# Nanobody variants against a bacterial HEPN domain-containing protein

Target, a bacterial HEPN domain-containing protein: MKKQAKAWLNSARDDLGVVEEIINRDDLTHMVAFHCQQAVEKSFKAVLEEYEQAVPRVHDLITLRHQIEKYIRLEVESDLLNQLNELYIDARYPSDFGLLPGGKPPKELAQKMHHLARKICETIEQS

Starting binder, a nanobody numbered sequentially along the chain shown: DVQLVESGGGLVQPGGSLRLSCAASESISGWSILAWYRQGPGEQRELVAVIQDDGIANYADSVKGRFTISRDNAKNMVYLLMSNLRPEDTAVYYCNRVGKTPWGQGTQVTVSS

Predicted complex (target, then binder):
């Protein structure tokens, strides 16, 4: 694995480290979602780096997934990936409501996001 | 081992402001996520703010809108600007990388009328 691709995956693991530290805090499920999104984004960018592609300045996980699917096979639930994508956008661009629409993700959803992010990161590390 | 030295704490009245600083003994440029934690009397150390290497920050609800984390990679410094302080913000504050040891000695913040 190229040095720059490994750097992206190491950064993704740091985000997973935050998630693991706070996963049991019901008041921090928004941070779980944010850092899961970051772990997935960085894992996808590691693939682009490994295959010598330009790494775009985007956060959109759907766009990044399409760019990497010709290089690796990922079995990932599109609805969950899209939910993760939406929660990142809400956290970065708070509305006049000041926070995420509909409040924080439920604990069950945050745990599903954690498992997805961990699986994606592990799959890319092993490829 | 990396040394972390927190400073800037003190006694402040409710509604007051403080700026905490954290000096690292080595370059922080390779550290993707930095955090501030706090530990109140008889409590466990808890994360309150994180900052990514690209400057994106996230906060616990209890401090969002009142605290601002920042980092200066050139100076090897992490900061926490605290405003509109409340008695429940009384704690020893620590900076660190997430999931790493050792810890610094922290800096005491006391919010009392």
């Amino acid at each position: 694995m190229k040095k720059q691709a490994k750097a992206w995956l190491n950064s993704a693991r740091d985000d997973l480290g935050v998630v693991e530290e706070i996963i049991n805090r019901d008041d921090l499920t928004h941070m779980v979602a944010f850092h899961c999104q970051q772990a997935v984004e960085k894992s996808f960018k590691a693939v682009l780096e490994e295959y010598e592609q330009a790494v775009p300045r985007v956060h959109d996980l759907i766009t990044l997934r399409h760019q990497i699917e010709k290089y690796i096979r990922l079995e990932v639930e599109s609805d969950l990936l899209n939910q993760l994508n939406e929660l990142y956008i809400d956290a970065r661009y708070p509305s006049d409501f000041g926070l995420l629409p509909g409040g924080k993700p439920p604990k069950e959803l945050a745990q599903k996001m954690h498992h997805l992010a961990r699986k994606i990161c592990e799959t890319i590390e092993q490829s | 081992d990396v040394q972390l030295v927190e400073s800037g704490g003190g006694l402040v009245q409710p509604g007051g402001s403080l700026r905490l600083s954290c000096a690292a003994s080595e370059s922080i440029s390779g550290w993707s996520i930095l955090a501030w934690y706090r530990q109140g009397p008889g409590e466990q150390r808890e994360l309150v703010a994180v900052i990514q290497d690209d400057g994106i920050a996230n906060y616990a609800d209890s401090v969002k809108g009142r605290f601002t984390i920042s980092r200066d990679n050139a100076k090897n410094m992490v900061y926490l600007l605290m405003s509109n302080l409340r008695p429940e913000d009384t704690a020893v504050y620590y900076c660190n990388r997430v999931g790493k040891t050792p810890w610094g000695q922290g800096t005491q913040v006391t919010v009392s009328s």

All structures and binding outcomes here are computed by a model; none is measured.

1. The first variant carries Q52D, in CDR2 of the starting design. Q52D likely leaves complex formation unaffected, by prediction, so the starting design remains the running best. The binder's Gln52 hydrogen-bonds to the target's Gln38. Asp52 loses that bond and makes only slight contact with the target's Phe34. The exchange swaps a neutral polar side chain for a shorter, negatively charged one, and the lost bond seems to matter little.

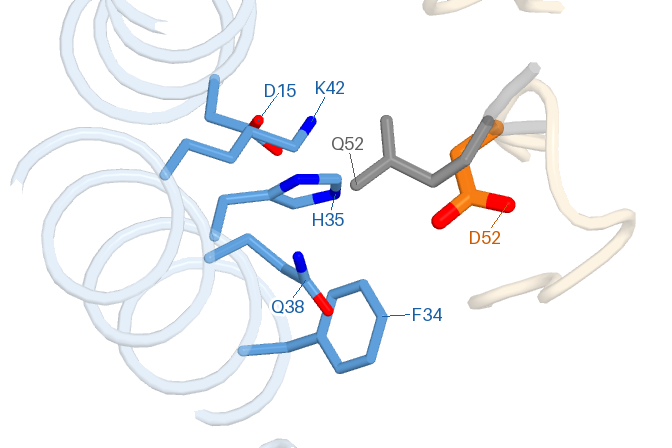
Q52D in close-up, with the old side chain gray, the new one orange and the target's Asp15, Phe34, His35, Gln38 and Lys42 blue. The close-ups each come from a single predicted structure, whose polar contacts are dashed; the discussion ignores those that don't recur across predictions.

2. This variant carries I33Y, in CDR1. Predicted outcome of I33Y: strongly destabilizes the complex with the target. The running best is unchanged. Ile33 of the binder sits against the target's Asp14, Asp15 and Val18, giving Val18 a nonpolar partner. With Tyr33 the model no longer settles on a reliable placement, so no new contacts can be read. A likely reason is size: the aromatic side chain is much bulkier than the one it replaces.

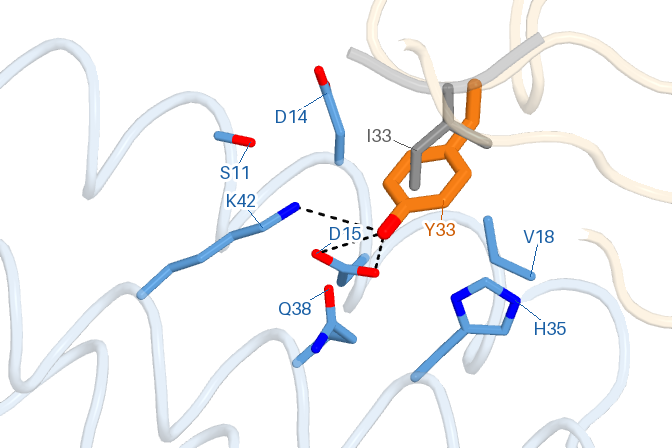
I33Y in close-up, with the target's Ser11, Asp14, Asp15, Val18, His35, Gln38 and Lys42.

3. This variant carries N58L, in CDR2. Computationally, the binder carrying N58L binds favorably compared with the running best, a plain gain, and it becomes the new running best. Asn58 rests against the target's Met31. Leu58 keeps that contact and adds the target's Phe34. Both target side chains are nonpolar, so a nonpolar leucine probably suits them better than a polar asparagine.

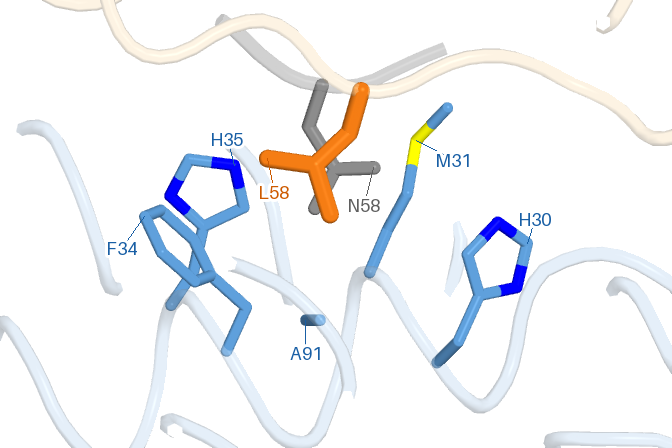
N58L in close-up, with the target's His30, Met31, Phe34, His35 and Ala91.

4. This variant combines Q52L and Y59S, both in CDR2. Together they appear strongly detrimental to predicted binding, and neither is carried forward. In the running best, Gln52 lies against the target's Phe34, and Leu52 still does. Residue 59 keeps its backbone hydrogen bond to the target's His30, whichever side chain it carries. Elsewhere, the binder's Leu47 loses the target's Met31, while Ala60 gains Leu28 and Asp61 gains Asp27. Y59S removes a large aromatic side chain, which may contribute, but the contacts don't account for so large a loss, and the pair cannot be separated.

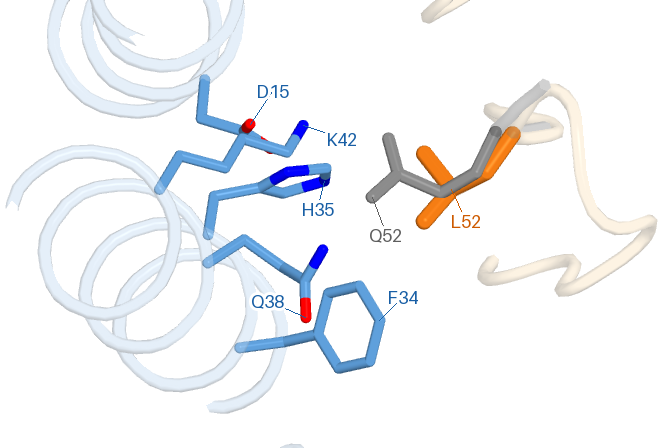
Q52L in close-up, with the target's Asp15, Phe34, His35, Gln38 and Lys42.

5. This variant pairs Q52Y in CDR2 with V98A in CDR3. The affinity conferred by the pair is predicted to trail that of the running best by a wide margin, so the running best stands. Tyr52 gains a good deal: hydrogen bonds to the target's Asp15 and His35, and packing on Phe34, His35 and Gln38. At the other site, Val98 covers the target's Val18 and Glu21, whereas Ala98 touches only Asp14. The binder's Lys100 gains a salt bridge with Asp14, but Ser32 loses its hydrogen bond to that residue, and the backbone of Leu47 loses its bond to Arg25. The smaller alanine may cover Val18 too poorly, though the variant doesn't isolate either substitution.

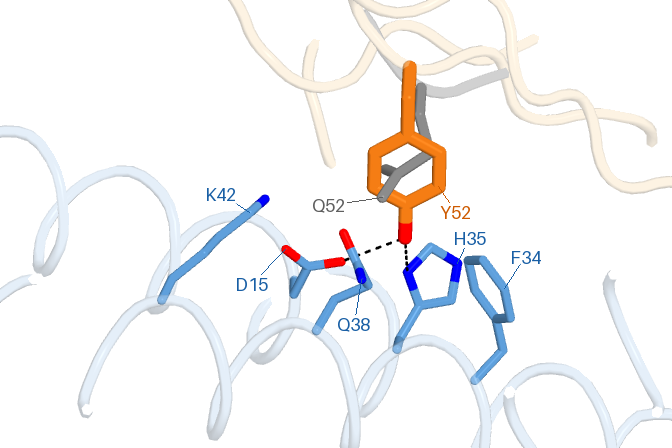
Q52Y in close-up, with the target's Asp15, Phe34, His35, Gln38 and Lys42.

6. This variant carries four substitutions: S32H in CDR1, L58P and Y59F in CDR2, and G99L in CDR3. Introducing them into the binder is predicted to decrease its affinity for the target greatly, and the running best stays in place. Ser32 hydrogen-bonds to the target's Asp14; His32 instead leans on Ser11. Leu58 covers Met31 and Phe34, while Pro58 keeps Phe34, adds Ala91 and gives up Met31. Phe59 retains the backbone bond to His30, and Leu99 gains packing on Glu21, which Gly99 hardly reaches. Val50 gains His35 and Lys100 a salt bridge with Asp14, but Leu47 loses both Arg25 and Met31, and Gln52 loses Phe34. The reduced nonpolar cover over Met31 is one plausible cost; the blame cannot be divided among the four.

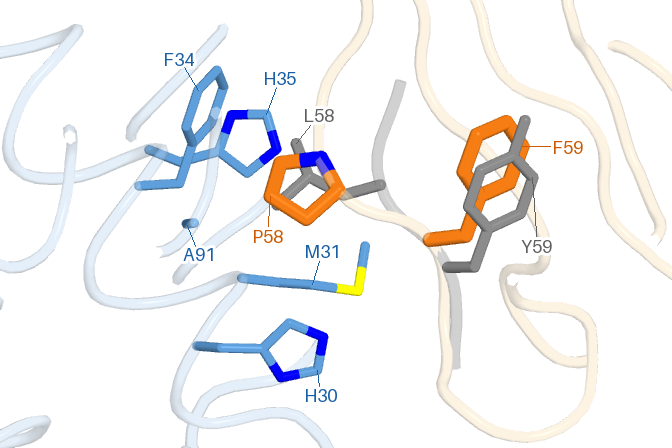
L58P and Y59F in close-up, with the target's His30, Met31, Phe34, His35 and Ala91.

7. This variant carries D54L, in CDR2. D54L likely disfavors complex formation, a plain predicted loss, and is not kept. Asp54 makes only slight contact with the target's Arg92, and Leu54 has no steady contact with the target at all. Leu58 gains the target's Ala91, which does not compensate. The probable reason is charge: aspartate is negative and can attract the positive arginine, whereas leucine cannot.

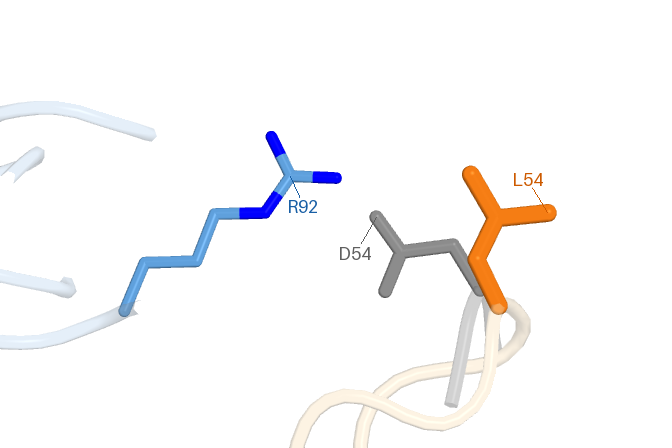
D54L in close-up, with the target's Arg92.

8. This variant carries L58Y, in CDR2. Predicted outcome of L58Y: destabilizes the complex with the target, a plain loss that leaves the running best as it is. Tyr58 still packs on the target's Met31 and both packs on and hydrogen-bonds to His35, but it gives up Phe34. Neighbors change too: the binder's Ile56 loses Phe34 and Arg92, Leu47 loses Met31, and Asp61 comes close to the target's Asp27, which carries the same negative charge. The new hydrogen bond probably doesn't repay the nonpolar contact lost around Phe34.

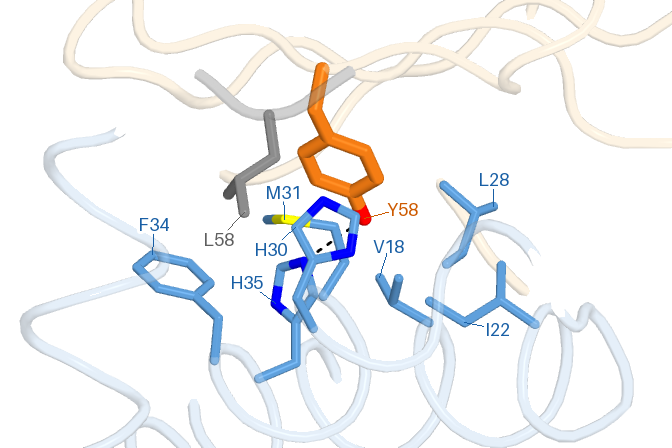
L58Y in close-up, with the target's Val18, Ile22, Leu28, His30, Met31, Phe34 and His35.

9. This variant carries V98F, in CDR3. Computationally, the binder carrying V98F binds very unfavorably compared with the running best, which is retained. Val98 packs on the target's Val18 and Glu21. Phe98 keeps both and adds Gly17, while Lys100 gains a salt bridge with Asp14. On contacts alone this should look like an improvement, so they don't explain the result. The greater bulk of phenylalanine may carry a cost that the contacts don't show.

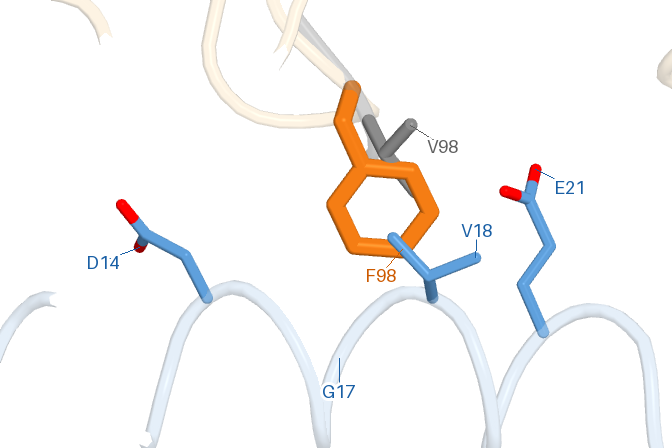
V98F in close-up, with the target's Asp14, Gly17, Val18 and Glu21.

10. This variant combines I33V in CDR1, L58F in CDR2, and V98A and G99S in CDR3. The set appears strongly detrimental to predicted binding, and none of it is carried forward. Val33 holds the same target contacts as Ile33: Asp14, Asp15 and Val18. Phe58 keeps Met31 and Phe34 and adds His30 and Ala91. Ser99 gains a hydrogen bond to and packing on Glu21, and Gln52 now reaches His35. Against this, Ala98 only grazes Asp14, Gly17 and Val18; Leu47 loses Arg25 and Met31; and the backbone of Tyr59 loses its bond to His30. The weakened cover from the small alanine is a possible contributor, but four changes made together leave the cause open.

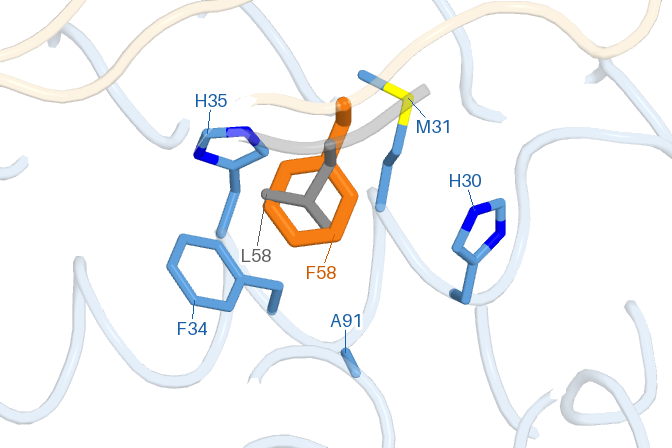
L58F in close-up, with the target's His30, Met31, Phe34, His35 and Ala91.

11. This variant carries Q52W, in CDR2. The affinity conferred by Q52W is predicted to trail that of the running best by far, and the running best is unchanged. Gln52 packs on the target's Phe34. With Trp52 the model gives no placement worth trusting, so its contacts cannot be compared. Tryptophan's large ring system is probably too bulky for this position.

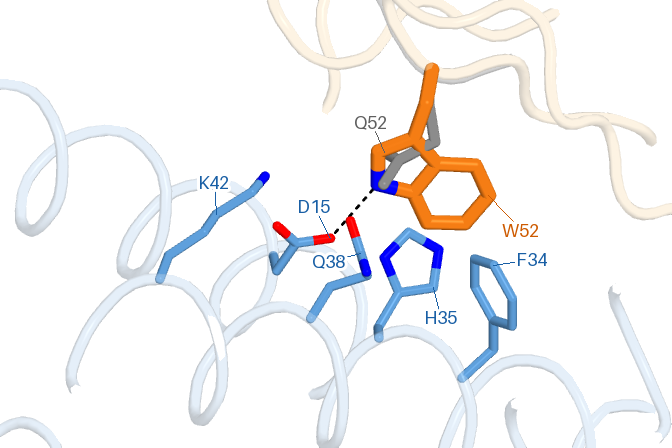
Q52W in close-up, with the target's Asp15, Phe34, His35, Gln38 and Lys42.

12. This variant carries S32D and I33L in CDR1, D54P in CDR2 and V98S in CDR3. Introducing the four into the binder is predicted to decrease its affinity for the target sharply, and the running best holds. Before the change, Ser32 hydrogen-bonds to the target's Asp14, Ile33 packs on Asp14, Asp15 and Val18, Asp54 lightly touches Arg92, and Val98 covers Val18 and Glu21. Afterward the modelled complex is too uncertain to read. Asp32 would bring negative charge toward the already negative Asp14, a plausible source of repulsion, but no single substitution can be held responsible.

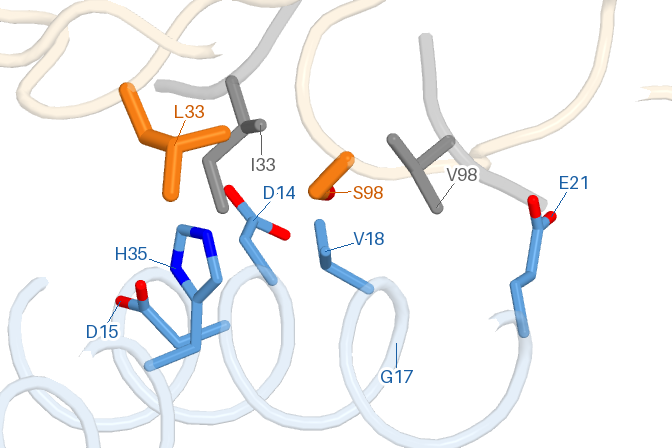
I33L and V98S in close-up, with the target's Asp14, Asp15, Gly17, Val18, Glu21 and His35.

13. This variant pairs S32N in CDR1 with I56F in CDR2. Together they likely favor complex formation, a plain predicted gain, and both enter the new running best. Ser32 hydrogen-bonds to the target's Asp14; Asn32 bonds to both Asp14 and Ser11. Ile56 packs on Phe34 and Arg92; Phe56 keeps both and adds Ala91. A larger polar group facing polar residues and a larger nonpolar one beside Phe34 both make sense, though the gain belongs to the pair.

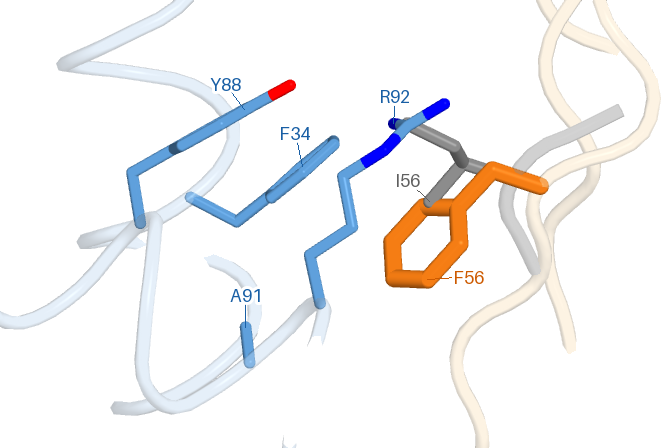
I56F in close-up, with the target's Phe34, Tyr88, Ala91 and Arg92.

14. This variant carries I33T in CDR1, Q52K in CDR2, and V98P and G99S in CDR3. Predicted outcome of the set: stabilizes the complex with the target, again a plain gain, and all four substitutions join the running best. Thr33 keeps the target's Val18 but no longer packs on Asp14 or Asp15. Lys52 retains Phe34 and adds a salt bridge with Asp15 and a hydrogen bond to His35. Pro98 keeps Val18 and loses Glu21. The side chain of Ser99 bonds to the backbone of Gly17, while the backbone bond from residue 99 to Glu21 persists. Positive lysine meeting negative Asp15 is the clearest likely benefit, but the four are not tested apart.

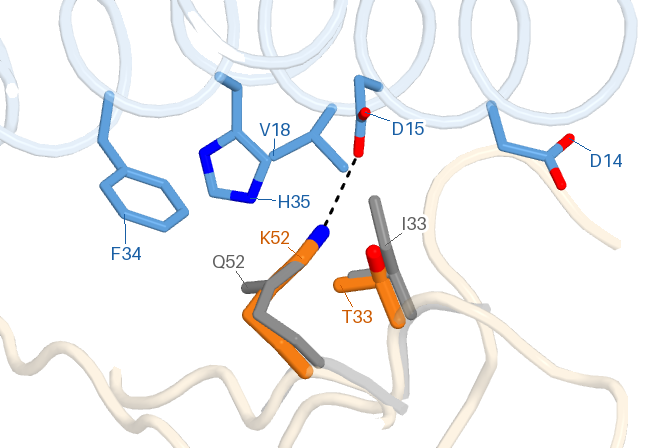
I33T and Q52K in close-up, with the target's Asp14, Asp15, Val18, Phe34 and His35.

15. This variant carries V50K and K52L, both in CDR2. Computationally, the binder carrying the pair binds far less favorably than the running best, which remains in place. Val50 packs on the target's Met31, and Lys52 holds Asp15, Phe34 and His35. The variant has no dependable modelled pose, so its own contacts are unknown. The pair puts a charge at a position that faces nonpolar Met31 and removes the one that pairs with Asp15; either could hurt.

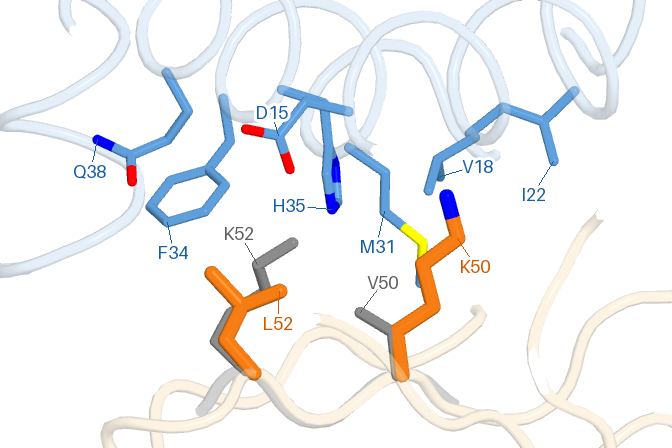
V50K and K52L in close-up, laid onto the earlier design's pose, with the target's Asp15, Val18, Ile22, Met31, Phe34, His35 and Gln38.

16. This variant carries N32G in CDR1, K52V and F56I in CDR2, and P98S in CDR3. The combination appears strongly detrimental to predicted binding, and the running best is kept. That design has Asn32 bonded to the target's Ser11 and Asp14, Lys52 on Asp15, Phe34 and His35, Phe56 on Phe34 and Arg92, and Pro98 on Val18. The variant's modelled pose is too unsure to show what replaces them. Glycine has no side chain to bond with and valine no charge for Asp15, so lost polar contacts are a reasonable suspicion, not an isolated cause.

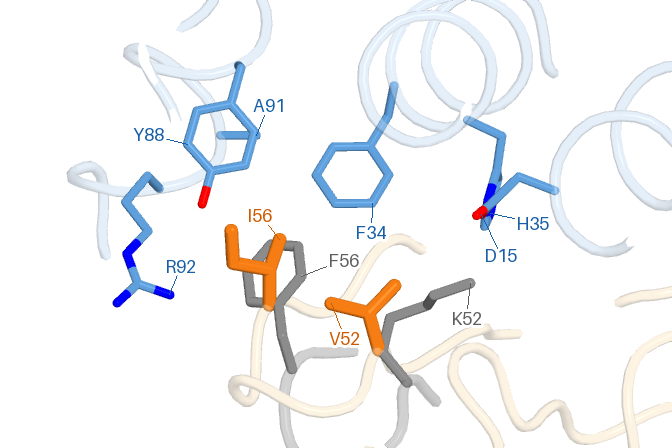
K52V and F56I in close-up, with the target's Asp15, Phe34, His35, Tyr88, Ala91 and Arg92.

The overall best is the design from variant 14, predicted to bind far better than the starting one. It carries S32N, I33T, Q52K, I56F, N58L, V98P and G99S: DVQLVESGGGLVQPGGSLRLSCAASESISGWNTLAWYRQGPGEQRELVAVIKDDGFALYADSVKGRFTISRDNAKNMVYLLMSNLRPEDTAVYYCNRPSKTPWGQGTQVTVSS

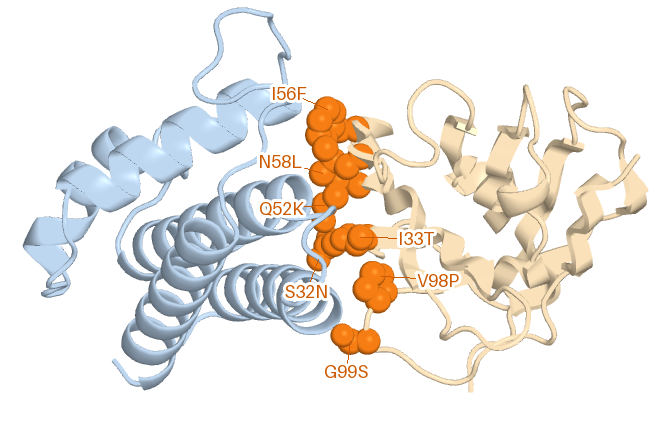
The whole final complex, with the target pale blue, the binder pale orange and the side chains that differ from the start shown as orange spheres.

What this target wants, as far as the predictions go, is a nonpolar patch framed by well-placed charges. The firmest lesson is binder position 58, against the target's Met31 and Phe34: leucine helps on its own and tyrosine hurts on its own, while proline and phenylalanine appear only in losing sets. Position 56, beside Phe34 and Arg92, favors phenylalanine, though its gain came with Asn32. That asparagine suits Ser11 and Asp14; histidine, aspartate and glycine there occur only in losing combinations.

Position 52 favors lysine, which can reach Asp15, Phe34 and His35, although its support comes from a set of four. Avoid tryptophan there; leucine, tyrosine and valine also fare badly, but always in company. Keep Asp54, which forms a salt bridge with Arg92 in the final model, and keep Val50 on Met31.

Near Val18, the predictions favor compact side chains: Thr33 and Pro98 belong to the best design, while tyrosine at 33 and phenylalanine at 98 each lose heavily alone. Small size is not sufficient, since alanine and serine at 98 appear only in losing sets. Ser99 occurs in both a winning and a losing set, so its value remains unsettled. Tyr59 is best left alone, as both sets that change it lose. The framework contacts Tyr37 to Glu21, Glu46 to Arg25 and Asp61 to Lys104 are present at the start and the end; they are untested, and worth preserving.